Fitting a nanobody to an NAD(P)-binding domain

A surface that mixes oily and charged side chains asks two things of a binder at once. Its nonpolar parts need covering, while any polar group that loses its water needs a new partner. The site considered here, on an NAD(P)-binding domain-containing protein from the Terrabacteria group, is such a mixture, with leucines, valines and alanines spread over helices and strands among acidic and basic residues. The binder is a nanobody of 126 residues.

The target sequence: MARLRVAVLGLGEAGSAIAQDLLLAGAEVVGFDPVPEKTVPGLLRAQSEAEAAEGASLVLSVNWARVAREVAEKVAPVLRPGQVYADLLSTRQNWGPPL

The starting nanobody: QVQLQESGGGLVQAGGSLRLSCAASGSTSRILLSGWYRQAPGKEREFVAGIVSSGVTIYADSVKGRFTISRDNAKNTVYLQMNSLKPEDTAVYYCAVLPISSIGSILRSGGLFPYWGQGTQVTVSS

The two are predicted to dock like this:
Amino acid sequence: MARLRVAVLGLGEAGSAIAQDLLLAGAEVVGFDPVPEKTVPGLLRAQSEAEAAEGASLVLSVNWARVAREVAEKVAPVLRPGQVYADLLSTRQNWGPPL
Amino acid sequence: QVQLQESGGGLVQAGGSLRLSCAASGSTSRILLSGWYRQAPGKEREFVAGIVSSGVTIYADSVKGRFTISRDNAKNTVYLQMNSLKPEDTAVYYCAVLPISSIGSILRSGGLFPYWGQGTQVTVSS
């Protein structure tokens, strides 16, 4: 069984909690936050949003609405078919029920 | 599978309060995030409030100081206390959860939250 790789963009209190839960569940987690000191034990820390997103099956953005568009713009060029990008905290709907 | 049922909506005067509940049933695992979203007629669904497993809460700017999200883990229920309601808060309110076990199905479906409630109408009269 392949290990799930999840990118977590934004490592404030909420993003760190989500990353920690994913790590405890056995996922491989790559994270990025502009503040270099923000990390959690076991997290692989990337050098940019785009680097974190490359190779991840799921990309979670946990950023305030103010910066969420900028983060999505940085990631969009490196997303490939089959990757899922989800913005958890923006005013835009990135979530939908299955069709 | 997880089923979500919202309750607590209704008609209320501006300045009033409502408490929404979202009860989850079915197979459960650790919940990464529980959230409330709302959709007014003719508008896109927007984030209102969320709570992560650690208990950290997140609010949209438009509801900060007026709404409070909370969780009762024993009941698998998430609440949204809505105070100082305004006509602009009129919408259908939806809850959604992201269990860790659903990550695989999200990749298959292409959406992060495969589990949404049916919605509960909140109407705030002026």

Residues are numbered sequentially along each chain, without an antibody numbering scheme. Every structure and outcome here is a model's prediction, and none has been measured.

In the starting model, the nanobody's CDR1 and CDR2 loops lie against the target helix that carries Glu13, Ala17 and Asp21. CDR3 reaches the strand residues Leu4, Leu58 and Val84, and several binder side chains gather around the target's Trp95. At each step a script makes one change to the incumbent, the best design so far, and the two are compared.

Step 1. L107G removes the side chain of the binder's Leu107, a CDR3 residue resting on the target's Ser57, Leu58 and Val84. The modelled interaction gets weaker, and the starting design remains the incumbent. Gly107 only grazes Val84, the nanobody settles in a different position, and its Val52 loses contact with the target's Ala14. Glycine both removes nonpolar surface and loosens the backbone, and either could explain the cost in this setting.

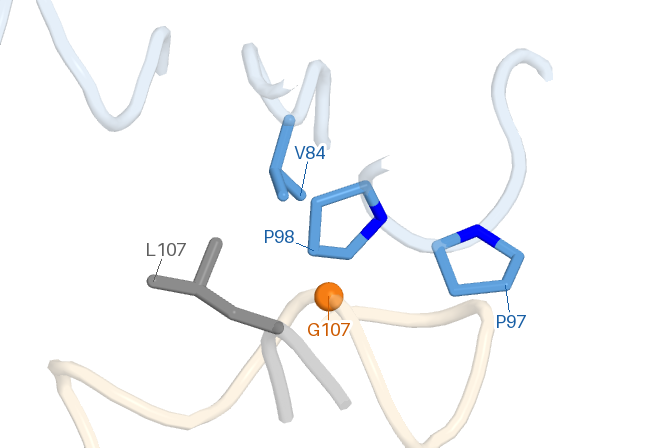
L107G near target Val84, Pro97 and Pro98, with the old binder laid onto the new pose, the old side chain in gray, the new residue in orange and target residues in blue. Only one of the repeated predictions is pictured each time, with dashes for its possible hydrogen bonds; the text follows the consensus of the predictions, so the two can differ.

Step 2. F113N puts a small amide in place of CDR3's Phe113, whose ring lies against the target's Trp95. The change is computed to be favorable, and this design becomes the incumbent. Asn113 itself makes no lasting contact. Elsewhere, binder Phe47 gains target Trp64 and binder Val56 gains Ala17, while CDR1's Arg30, Leu32 and Leu33 lose packing against Asp21, Leu22 and Leu88, respectively. Giving up an aromatic contact usually costs something, so perhaps this ring was keeping the rest of the nanobody from seating well.

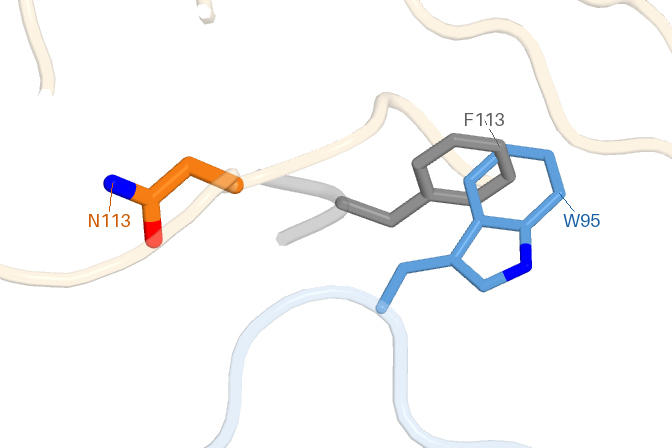
F113N beside the target's Trp95.

Step 3. L112M exchanges a branched side chain for a longer, more flexible one in CDR3, where Leu112 touches target Leu58 and Trp95. It is predicted to impair binding severely and is dropped. Met112 keeps both partners, but three other contacts disappear: binder Leu32 with Asp21, Tyr37 with Trp95, and Ile103 with Leu22. The extra length may push the two surfaces out of register, so that the damage appears away from the changed residue.

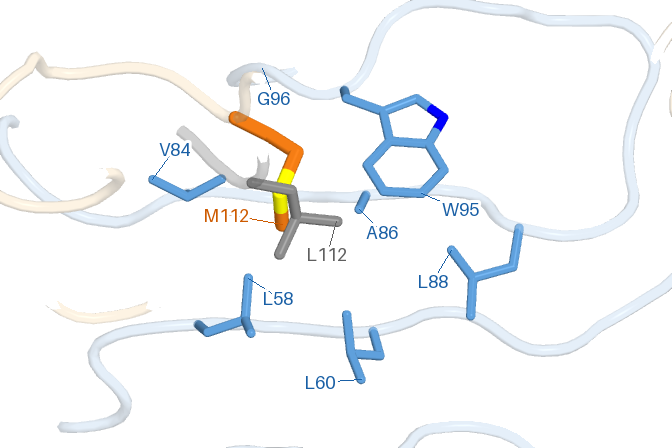
L112M among target residues including Leu58, Leu60, Val84, Ala86 and Trp95.

Step 4. S54N enlarges Ser54 of CDR2, which just brushes the target's Ala17 and Asp21. The calculation disfavors it, and the incumbent stands. Asn54 sits more firmly against Ala17, but the binder's Val56 loses its own contact with that residue. One plausible reading is that a polar amide has displaced a better, nonpolar partner for the alanine's methyl group.

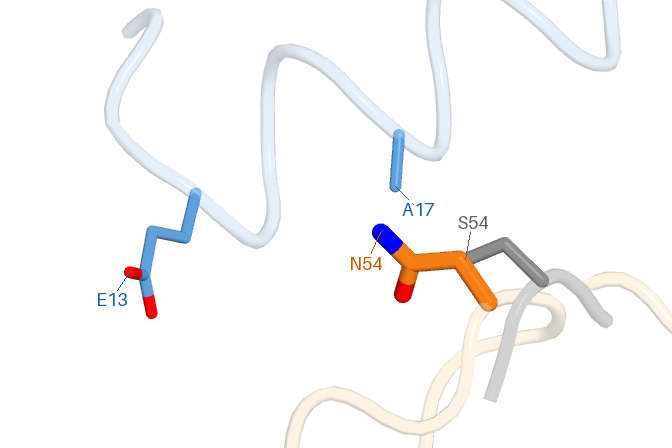
S54N next to target Glu13 and Ala17.

Step 5. Y59S takes the aromatic ring from Tyr59, a CDR2 residue in only marginal contact with the target's Trp64. The modelled interaction gets stronger, so Y59S joins F113N in the incumbent. Ser59 is just as marginal a partner for Trp64. The differences lie elsewhere: binder Arg30 and Leu33 recover their packing with Asp21 and Leu88, and Val52 gains Ala14, while Val56 lets go of Ala17. The benefit seems indirect, possibly a small adjustment in how the loops sit.

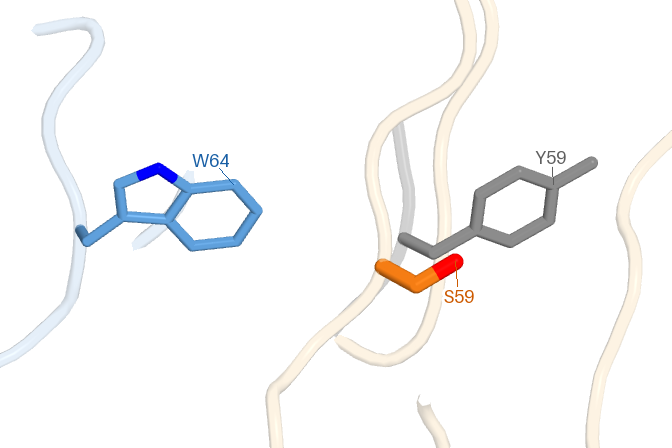
Y59S near the target's Trp64.

Step 6. V56T swaps a methyl group for a hydroxyl on CDR2's Val56, which leans on the target's Glu13. Predicted binding is essentially unchanged, and the valine stays. Thr56 touches the same glutamate. The two side chains have nearly the same shape, which suggests that shape matters more than polarity beside this charged residue.

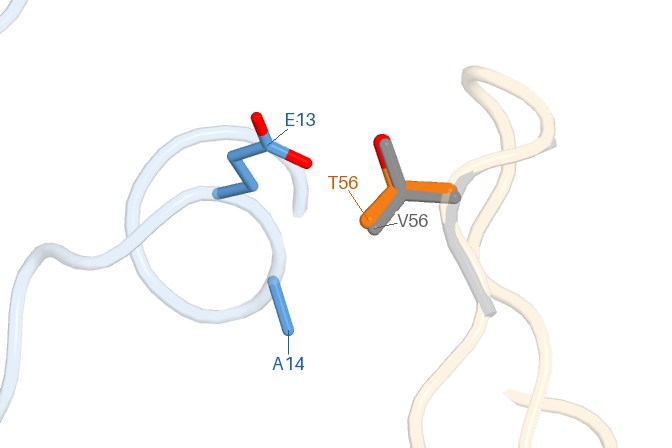
V56T alongside target Glu13 and Ala14.

Step 7. V52E introduces a carboxylate at Val52, the CDR2 residue that covers Ala14, Ala17 and Ile18 on the target helix. This is predicted to be highly damaging, and it is discarded. The model can no longer place the nanobody with confidence, so no new contacts can be described. A longer, charged side chain would presumably have to shed its water against nonpolar groups that offer nothing in return, with the acidic Glu13 and Asp21 close by on the same helix.

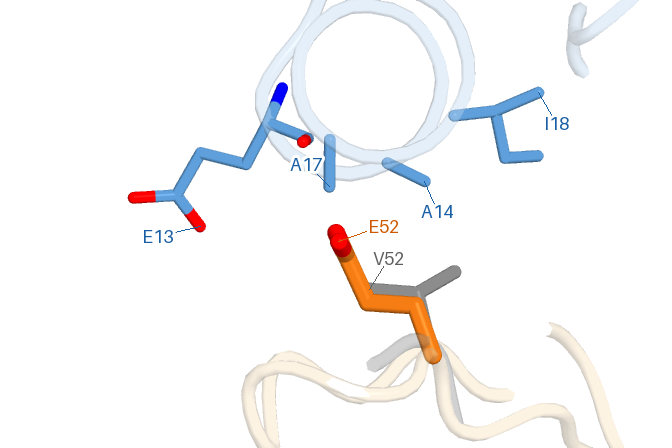
V52E by target Glu13, Ala14, Ala17 and Ile18, with the variant laid onto the earlier design's pose.

Step 8. L112M is now made in the design carrying F113N/Y59S, where the binder's Leu112 contacts target Ala86 and Trp95. The change is computed to be unfavorable, though less drastically than in step 3, and leucine is retained. Met112 reaches Leu58 and Leu60 as well as Trp95, and binder Ile103 picks up Leu4, but the framework's Tyr37 loses a hydrogen bond to Trp95. In both backgrounds methionine disturbs Tyr37, consistent with a side chain that fits only at its neighbors' expense.

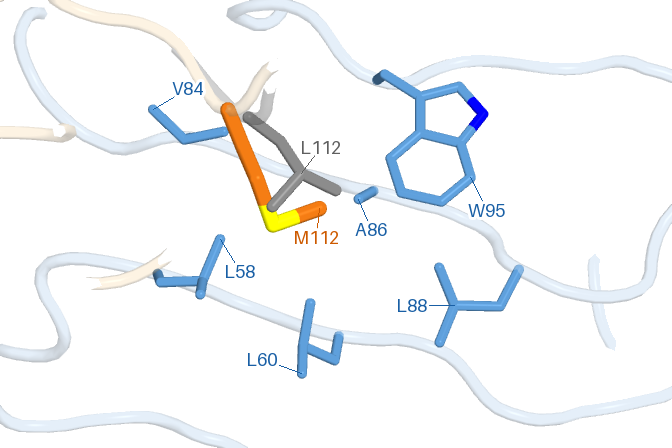
L112M with target Leu58, Leu60, Ala86, Leu88 and Trp95 among its surroundings.

Step 9. I103M alters CDR3's Ile103, which bridges Leu22 on the target helix and Leu58 on a strand. The calculation disfavors the methionine, leaving the incumbent in place. Met103 makes only glancing contact with Leu4, Leu22 and Leu58. Binder Leu112 gains Leu58 and Leu60, but Ile106 and Leu107 both come away from Leu4. The compact, branched isoleucine probably fills the space between these leucines better than a slender chain can.

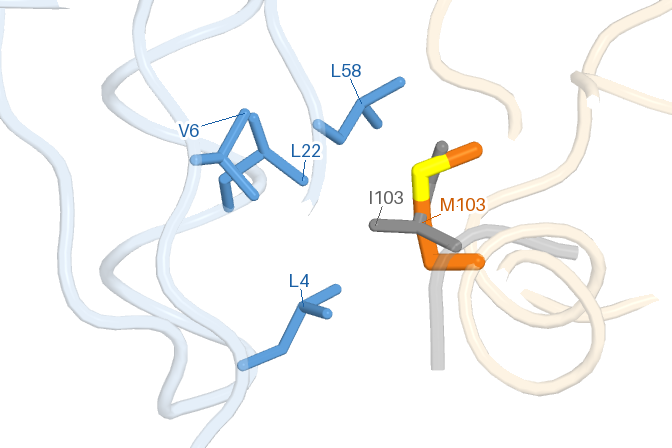
I103M among the target's Leu4, Val6, Leu22 and Leu58.

Step 10. P114E replaces Pro114, which lies against the target's Trp95 near the end of CDR3, with a flexible acidic residue. It is predicted to improve binding, and the incumbent now carries F113N/Y59S/P114E. Glu114 forms a hydrogen bond with target Asn94. Binder Leu98 moves from Trp95 to Leu88, Leu112 gains Leu58, and Tyr37 gives up both its packing and its hydrogen bond with Trp95. The new polar bond may supply the gain, although removing proline's backbone constraint could also help. As in step 2, the design advances while surrendering contact with Trp95.

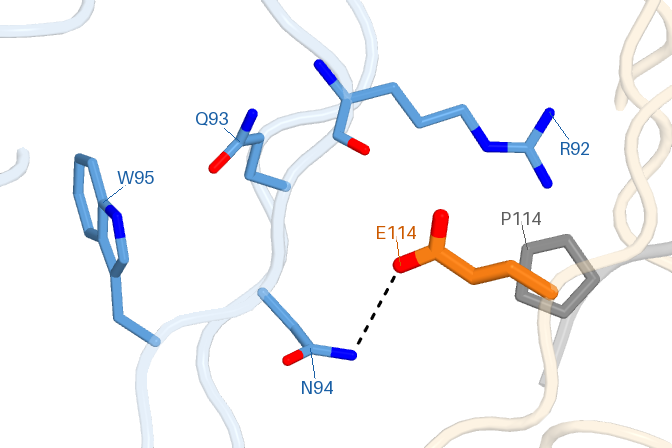
P114E near target Arg92, Gln93, Asn94 and Trp95.

Step 11. L112W places a large indole ring where the binder's Leu112 now rests on target Leu58. The modelled interaction weakens, so the change is not kept. Trp112 spreads across Leu58, Leu60, Val84, Ala86 and Trp95, while binder Leu32 gains Leu22 and Trp116 gains Trp95. These added contacts do not explain the loss. Taken with the methionine results, it suggests that anything longer or bulkier than leucine strains the fit here.

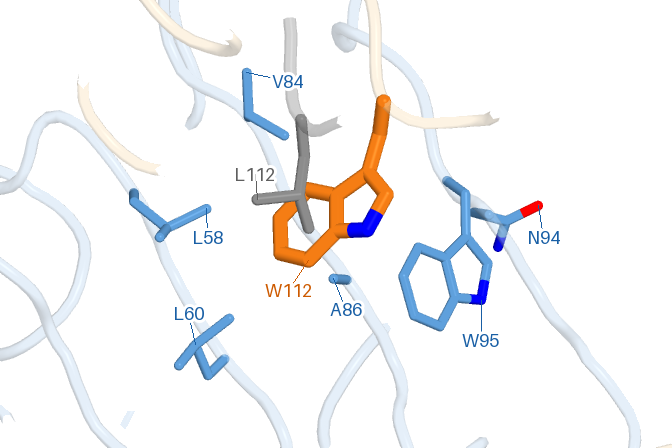
L112W amid target Leu58, Leu60, Val84, Ala86, Asn94 and Trp95.

Step 12. I100L moves the branch point of Ile100, a CDR3 side chain touching Leu22 and Ala25 of the target helix. The swap is predicted to be tolerated, with no real gain, so isoleucine remains. Leu100 holds on to Ala25 but not Leu22. This position appears less particular about shape than position 103, at least between these isomers.

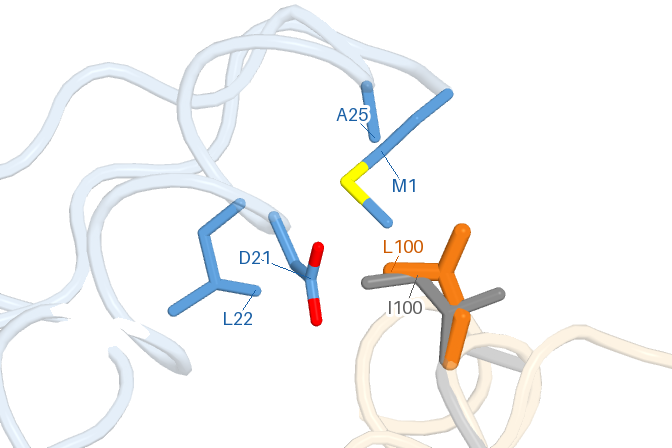
I100L close to target Met1, Asp21, Leu22 and Ala25.

Step 13. I106R brings a long, positively charged side chain to Ile106 of CDR3, which covers the target's Leu58 and Val84. It is computed to be unfavorable and is set aside. Arg106 finds no stable partner, although the neighboring Leu107 takes up contact with Val84. The nonpolar strand residues offer nothing to a guanidinium group, so the arginine probably turns toward water and forfeits the packing that isoleucine provided.

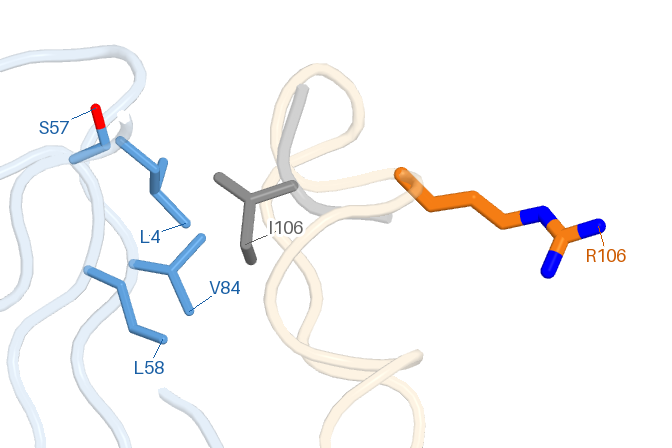
I106R near the target's Leu4, Ser57, Leu58 and Val84.

Step 14. L107G is applied to the current incumbent, in which the binder's Leu107 touches target Leu4. The calculation sees little difference, and the incumbent is unchanged. Gly107 has no persistent contact with the target. In step 1 this leucine lay on Ser57, Leu58 and Val84, and removing it was costly. Its value seems to depend on where it sits, and with Ile106 now covering Leu58 and Val84 it may be dispensable.

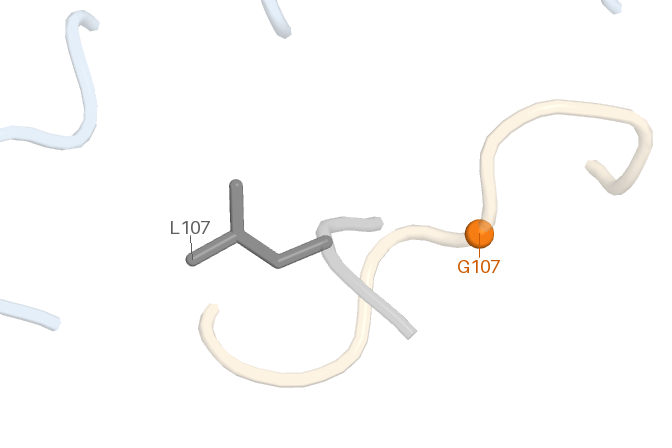
L107G, with the old binder laid onto the new pose and no target residue near enough to draw.

Step 15. V97I adds one carbon to Val97, at the base of CDR3, which only skims the target's Arg92. The computed effect is neutral, and valine stays. Ile97 skims the same arginine, so the added bulk apparently finds little to engage.

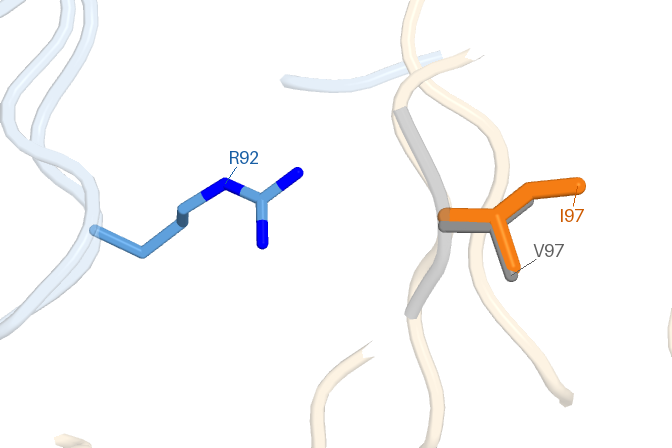
V97I near the target's Arg92.

Step 16. R30I substitutes a nonpolar side chain for CDR1's Arg30, which lies against the target's Asp21 and forms a salt bridge with it. Predicted binding holds about level, and the incumbent keeps its arginine. Ile30 loses the salt bridge and hardly reaches the aspartate. Ion pairs exposed to water often contribute little net energy, which may be the case here.

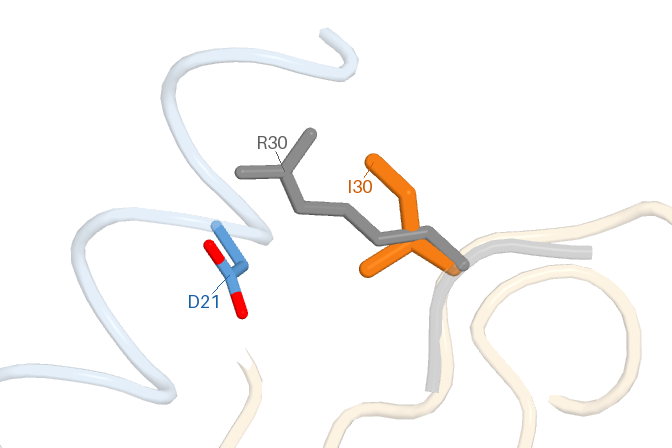
R30I beside the target's Asp21.

The best design overall is the one from step 10, carrying Y59S/F113N/P114E. Its modelled interaction is far stronger than that of the starting nanobody, and its interface is predicted with confidence.

The final sequence: QVQLQESGGGLVQAGGSLRLSCAASGSTSRILLSGWYRQAPGKEREFVAGIVSSGVTISADSVKGRFTISRDNAKNTVYLQMNSLKPEDTAVYYCAVLPISSIGSILRSGGLNEYWGQGTQVTVSS

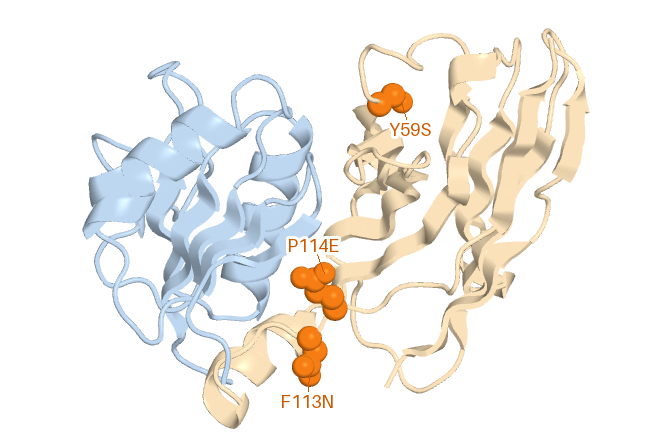
The whole final complex, with the target in pale blue, the binder in pale orange and the side chains that differ from the start as orange spheres.

What the predictions favor on this target is nonpolar coverage by side chains of the right size. On the helix, target Ala14 and Ala17 suit a small nonpolar residue such as the binder's Val52. The patch formed by target Leu4, Leu22, Leu58 and Val84 suits branched aliphatic residues, with isoleucine at binder positions 103 and 106 and leucine at 112. The final model also places binder Phe47 and Ile58 on target Trp64 and Leu89, and Leu33 and Leu98 on Leu88, though none of these was varied.

Polar residues fit where they have partners, as binder Glu114 does with target Asn94. Ser53 bonds to target Asp21, Tyr37 to the backbone of Leu88, and Asp61 to Arg66, also without a direct test. The calculation prefers small polar residues to the original rings at binder positions 59 and 113, and gives no reason to chase contact with the target's Trp95. Positions 30, 56, 97, 100 and, in the final design, 107 tolerate the substitutions tried. The predictions argue against charge at 52 or 106, methionine at 103, methionine or tryptophan at 112, and enlarging Ser54 to asparagine.